# Designing a minibinder against a Pseudonocardia oxidoreductase

The target was a nitroreductase family deazaflavin-dependent oxidoreductase from Pseudonocardia, and the binder was a helical protein of 91 residues.

Target sequence: MPGPDLVALNASMIDRILREPPDPIVDGGYARRVLRTRGRRSGVTRSTPIGVVGLDGGHYLVCPDANRDWARNLAADPGCAVVSRDDEQPCTTVPVPDDEAAPVVATYLSAMRDMPFATKAFPVGPDAAPEEIRPHLGTIRVLRLVARETP

Starting design: SKLEEKLFHMLQSLNEEQLEEITEILEKLEEAEKEGKLEEVEFPKDLEERQIEAAILLREFKAQNTKDPKEKKAAKEMIEVLKKELAKRRQ

Helix 1 of the starting binder lay across the target, with F8 against target M13, R32, P49 and I50, and H9 against target Y30, M112 and M115. Binder E4 and E5 formed salt bridges with target R16 and R32, respectively, while binder Q12 and L14 hydrogen-bonded through their backbones to target R68. Helices 2 and 3 met the target's N-terminal segment, where binder R59 paired with target D5 and binder F61 rested on target A8, L9 and S12.

All structures and binding effects here came from computation, not experiment. Each trial made substitutions in the parent, the best design up to that point.

## Trial 1

H9->S/T23->S improved predicted binding and became the parent. Binder S9 gave up the histidine's contacts with target Y30 and M112, kept target M115 and hydrogen-bonded to the backbone of target A118. Binder S23 only grazed target G3 and L6. The smaller residue at 9 may have let helix 1 settle closer, though neither substitution was tested alone.

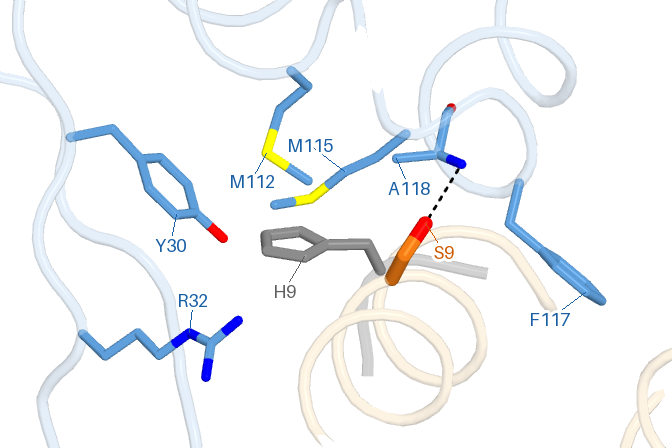
H9->S near target Y30, M112, M115 and A118, with the old side chain gray, the new one orange and target residues blue. These views use one predicted model apiece and draw its polar contacts as dashes; the discussion ignores those that don't recur across predictions.

## Trial 2

F8->E/N15->T/F61->I brought a large predicted loss, and the parent stayed. The variant could not be placed reliably on the target. In the parent, binder F8 lay among target M13, Y30, R32, P49 and I50, F61 covered target A8, L9 and S12, and N15 touched target N67. Burying a carboxylate at the largely nonpolar F8 site was a plausible cost.

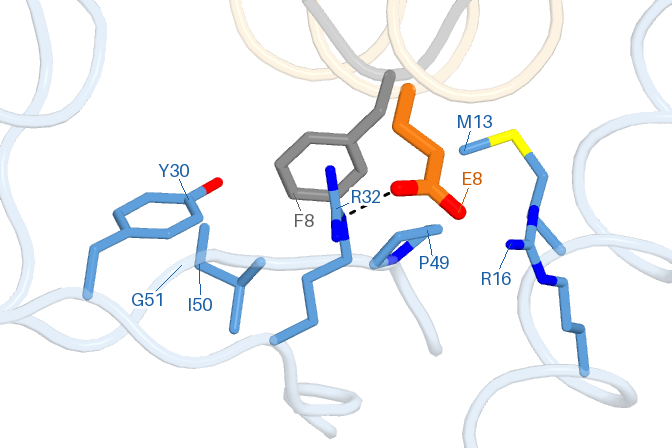
F8->E among target M13, Y30, R32, P49 and I50.

## Trial 3

With L14->P/E17->Q, predicted binding was reduced, and the pair was dropped. Binder P14 met target P64, A121 and F122 in place of F117, while position 17 lost a faint contact with target N67. Hydrogen bonds from binder S9, Q12 and S13 disappeared, suggesting that proline's constrained backbone disturbed the end of helix 1.

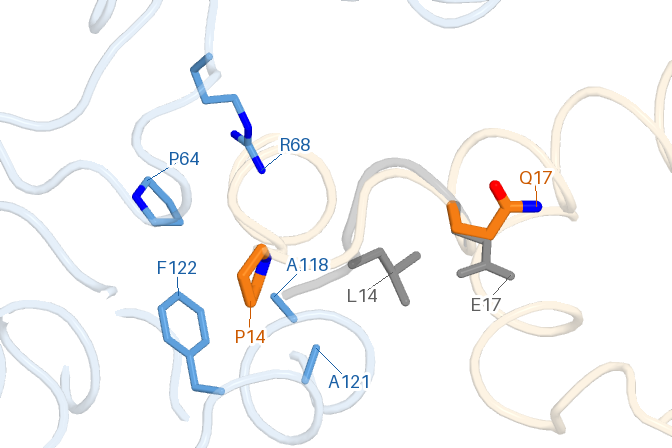
L14->P/E17->Q near target P64, A121 and F122, with the old binder laid onto the new pose.

## Trial 4

E4->Y/M10->K sharply reduced predicted binding and was discarded. No dependable pose emerged. The substitutions removed binder E4's salt bridge with target R16 and put a charge where binder M10 had rested on target F117. Lysine may have been a poor partner for that hydrophobic surface, but the two effects could not be separated.

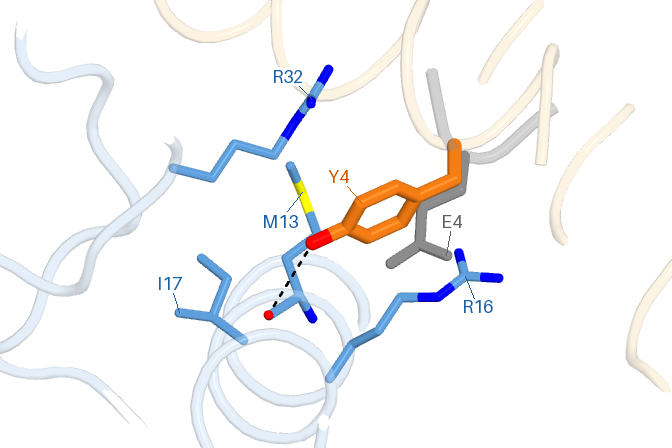
E4->Y beside target M13, R16, I17 and R32.

## Trial 5

S9->F/S23->V/E60->A gave a predicted loss, so the parent was kept. Binder F9 reached target Y30, M112, M115 and A118, and V23 sat more fully on target G3 and L6; position 60 stayed off the interface. However, binder Q12 lost its backbone bond to target R68, and binder S13 left target F117. The ring may have propped helix 1 away from these partners.

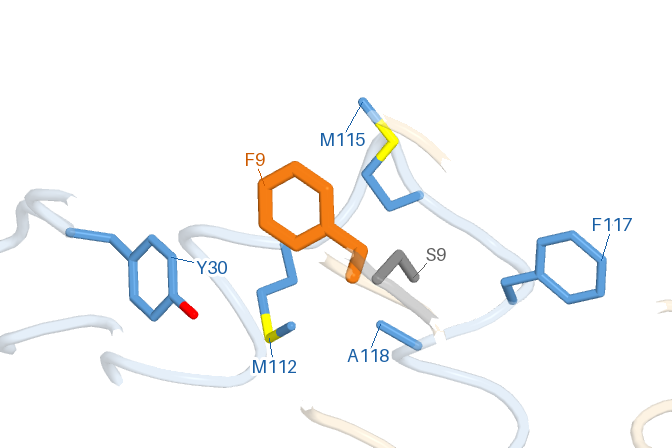
S9->F near target Y30, M112, M115 and A118.

## Trial 6

Predicted binding fell steeply with L7->Y/S9->H, which was not kept. Binder Y7 lay on target L9, as leucine had. The restored histidine hydrogen-bonded to target Y30 and touched M112, M115 and A118, but serine's bond to the A118 backbone was gone. As in trial 5, a ring at binder position 9 accompanied a loss, hinting at limited room.

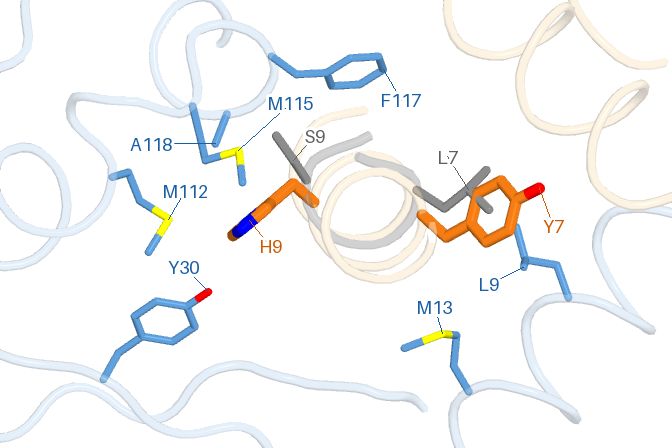
S9->H/L7->Y with target L9, Y30, M112, M115 and A118.

## Trial 7

S13->M/L58->K produced a large predicted loss and was set aside. Binder K58 gained a salt bridge with target D5. Binder M13 reached target P64 but lacked serine's hydrogen bond to the target F117 backbone, and binder S9 and Q12 lost their bonds to target A118 and R68. Crowding at 13 could explain this, as could a charge beside nonpolar target L6.

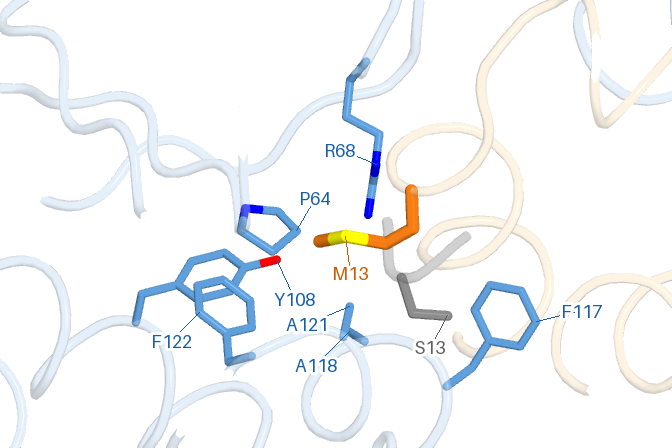
S13->M near target P64, R68, F117 and A118.

## Trial 8

E4->W/L7->Y left predicted binding essentially unchanged, and the parent stood. Binder W4 traded the salt bridge with target R16 for packing across target M13, R16, I17 and R32, while Y7 stayed on target L9. The broad indole may have compensated for the lost charge pair. Tolerance of Y7 here also pointed toward histidine as the trouble in trial 6.

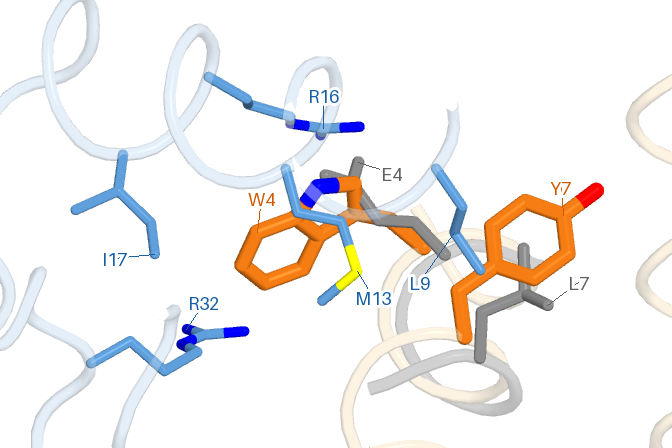
E4->W/L7->Y with target L9, M13, R16, I17 and R32.

## Trial 9

E5->R/F8->R greatly reduced predicted binding and went no further. The variant had no trustworthy pose. Binder E5 had only brushed target R32, whereas F8 had been well enclosed. Losing the ring while bringing positive charges toward that target arginine was probably unfavorable on both grounds.

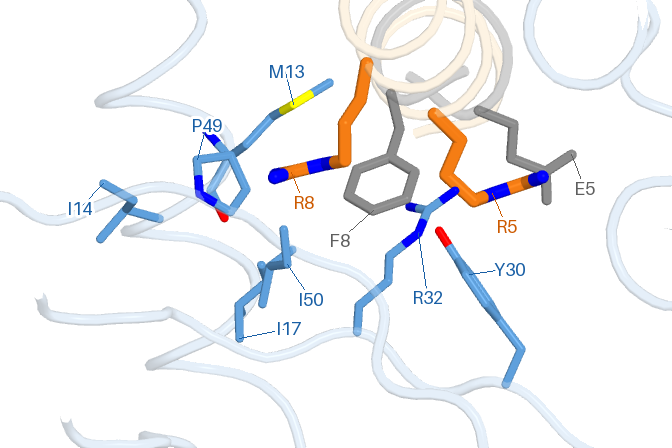
F8->R/E5->R near target M13, Y30, R32, P49 and I50, with the variant laid onto the earlier design's pose.

## Trial 10

A predicted loss followed E5->W/F8->Y/Q12->I, leaving the parent in place. Binder W5 reached target M115. Binder Y8 hydrogen-bonded to target Y30 and the I50 backbone but no longer touched target M13. Binder I12 made only glancing contacts and lost the backbone bond to target R68. Accommodating tyrosine's hydroxyl may have displaced the ring, although the other substitutions could also have contributed.

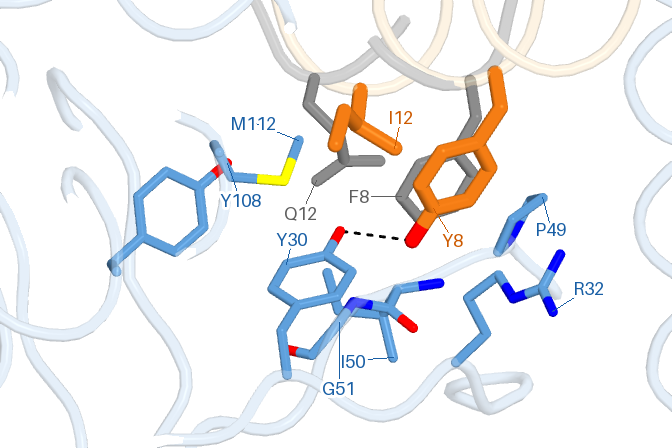
F8->Y/Q12->I near target Y30, R32, P49, I50 and M112.

## Trial 11

S13->G/L19->M yielded a predicted gain and was carried forward. Binder G13 only skimmed target R68, F117, A118 and A121, giving up serine's hydrogen bonds, while M19 kept leucine's contact with target L6. Binder S9 gained a bond to the target M115 backbone. Together with trial 7, this suggested that a small residue suited position 13, though M19 may have shared the credit.

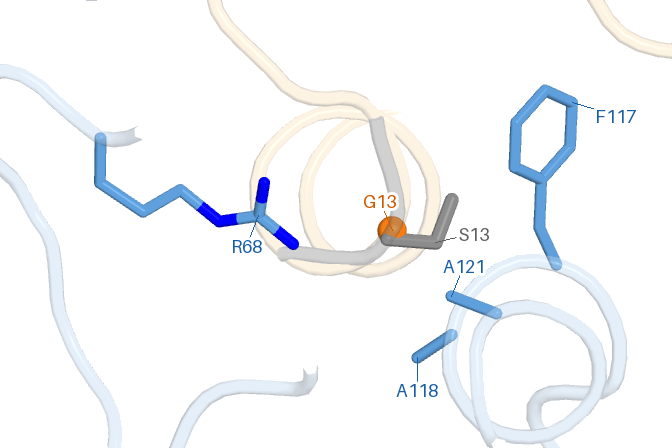
S13->G beside target R68, F117, A118 and A121.

## Trial 12

E4->W/L7->Y/R50->M made no appreciable difference to predicted binding and was not adopted. Binder W4 covered target S12, M13 and R16, and Y7 remained on target L9. Binder M50 lost arginine's hydrogen bond to the target F117 backbone but lay against target F117 and K120. The new packing apparently balanced the lost polar contacts.

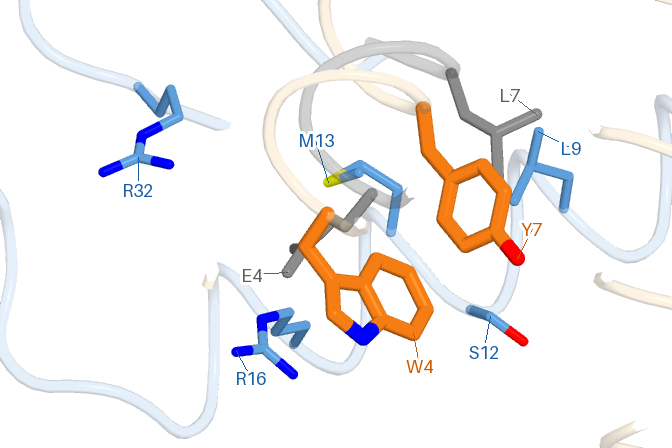
E4->W/L7->Y with target L9, S12, M13 and R16.

## Trial 13

Predicted binding improved with E4->W/R50->M/N65->M, the new parent. Binder W4 and M50 made the same contacts as in trial 12, and position 65, previously off the interface, now lightly touched target S12. Binder S23 gained a hydrogen bond to the target G3 backbone. This variant differed from trial 12 only in keeping L7 and adding M65, so either could have tipped the balance; the contacts did not show which.

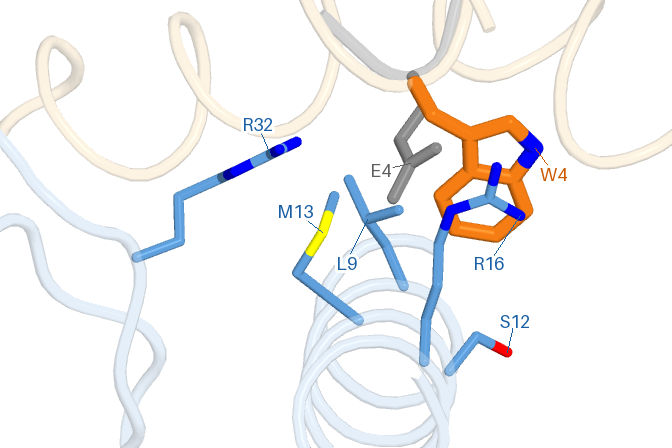
E4->W beside target S12, M13 and R16.

## Trial 14

L7->Q/F8->N/Q12->G caused a large predicted loss and was rejected. Binder Q7 still met target L9, but N8 retained only target M13 of the ring's partners. Binder G12 kept the backbone bond to target R68 while losing glutamine's bond to the target P49 backbone. The smaller, polar asparagine probably left the F8 site underfilled.

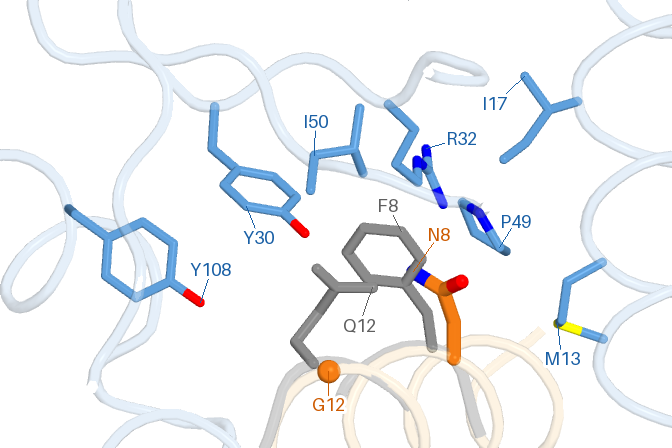
F8->N/Q12->G near target M13, Y30, R32, P49 and I50.

## Trial 15

F8->A/R59->S reduced predicted binding markedly, and the parent was retained. Binder A8 touched target M13 and R32 but fell short of Y30, P49 and I50. Binder S59 lost the salt bridge with target D5. Both a vacated hydrophobic site and a missing charge pair could have contributed.

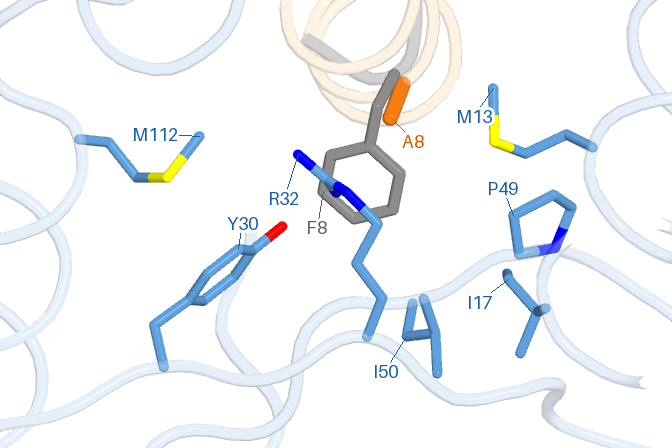
F8->A among target M13, Y30, R32, P49 and I50.

## Trial 16

Predicted binding was about unchanged by E16->M/E30->R, so neither substitution was kept. Binder M16 removed a like-charge pairing with target D69 and lay along target N67, R68 and R72. Binder R30 replaced another such pairing with a salt bridge to target D5. These charges may have been too exposed to solvent to matter much.

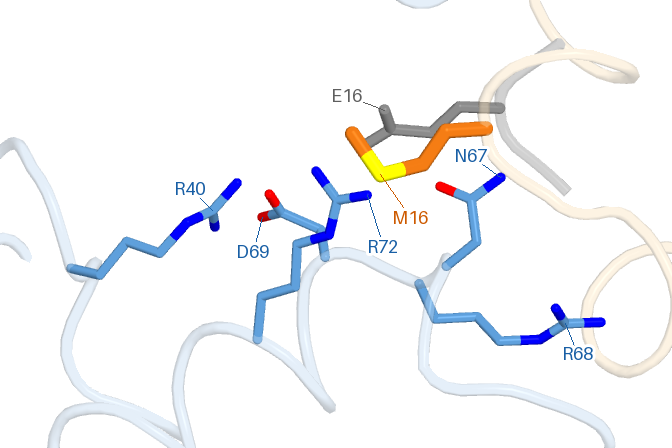
E16->M near target N67, R68, D69 and R72.

## Trial 17

F8->I/M10->I/L14->W led to a large predicted loss and was abandoned. Binder I10 stayed on target F117, and W14 added contact there while keeping its backbone bond to target R68. Binder I8 lost target Y30, P49 and I50, and binder Q12 lost its bonds to target P49 and R68. Hydrophobicity alone seemed insufficient at 8, where branched isoleucine lacked the ring's reach.

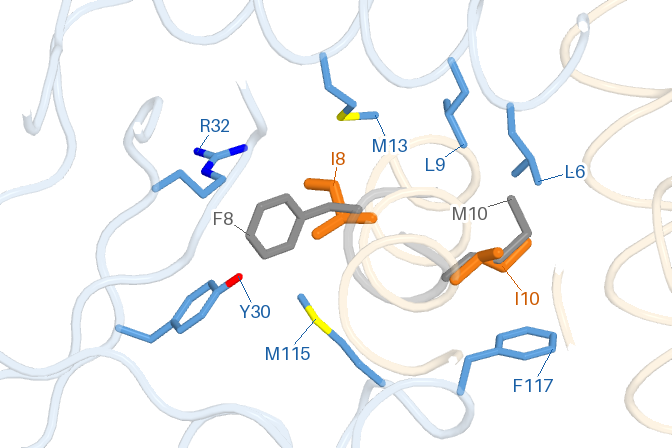
F8->I/M10->I with target M13, Y30, R32 and F117.

## Trial 18

With L7->E/Q12->L/F61->P, predicted binding was greatly reduced, and the parent remained. Binder E7 made only faint contact with target L9 and M13. Binder L12 touched target I50 but lost the bonds to P49 and R68, and P61 left the target altogether. The pose shifted, taking binder F8 off target I50. A charge beside a nonpolar patch, lost hydrogen bonds and a proline within helix 3 were all plausible causes.

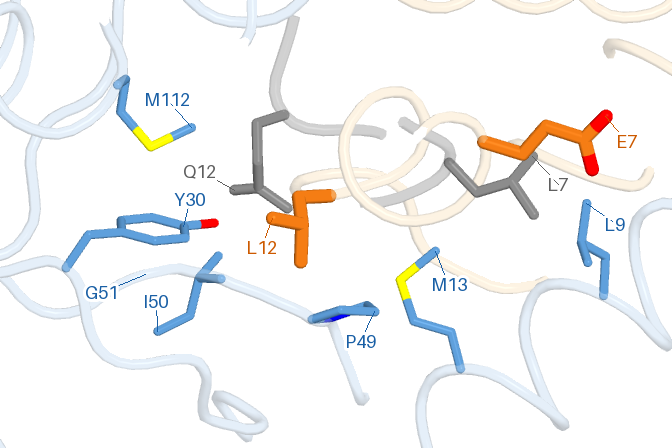
Q12->L/L7->E near target L9, M13, P49 and I50.

## The final design

The best design came from trial 13 and carried E4->W/H9->S/S13->G/L19->M/T23->S/R50->M/N65->M. Its predicted binding was greatly improved over the start, and its interface was modelled with confidence.

Final sequence: SKLWEKLFSMLQGLNEEQMEEISEILEKLEEAEKEGKLEEVEFPKDLEEMQIEAAILLREFKAQMTKDPKEKKAAKEMIEVLKKELAKRRQ

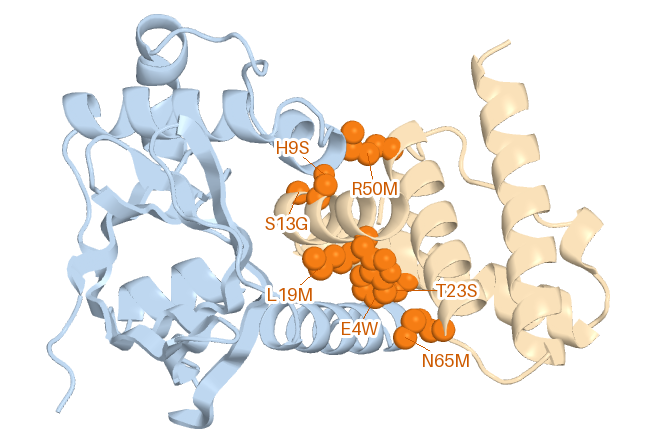
The whole final complex, with the target pale blue, the binder pale orange and side chains that differ from the start as orange spheres.

## What the predictions favored

The predictions favored an interface centered on binder helix 1, with phenylalanine at 8 among target M13, Y30, R32, P49 and I50. Every variant replacing it fared worse, including the one with tyrosine, although each also carried other substitutions. Small residues suited binder positions 9 and 13: serine bonding to the target A118 backbone, and glycine beside target R68. Binder Q12 bonded to the target P49 backbone, and the binder backbone from 12 to 14 engaged target R68.

Around this core, the favored design was largely nonpolar. Binder M10, M50, A54 and L57 surrounded target F117, while L7, L11, M19, L58 and F61 covered the target's N-terminal helix around L6 and L9. Binder R59 paired with target D5, and either glutamate or tryptophan at binder position 4 could serve against target R16.

The predictions argued against bulk at binder positions 9 and 13, new charges at 7, 8, 10 or 58, and proline at 14 or 61, all inferred from combined substitutions. Correcting the like-charge pairs at binder positions 16 and 30 brought no predicted gain, and extra contacts did not pay off when the packing of F8 or the hydrogen bonds of helix 1 were lost.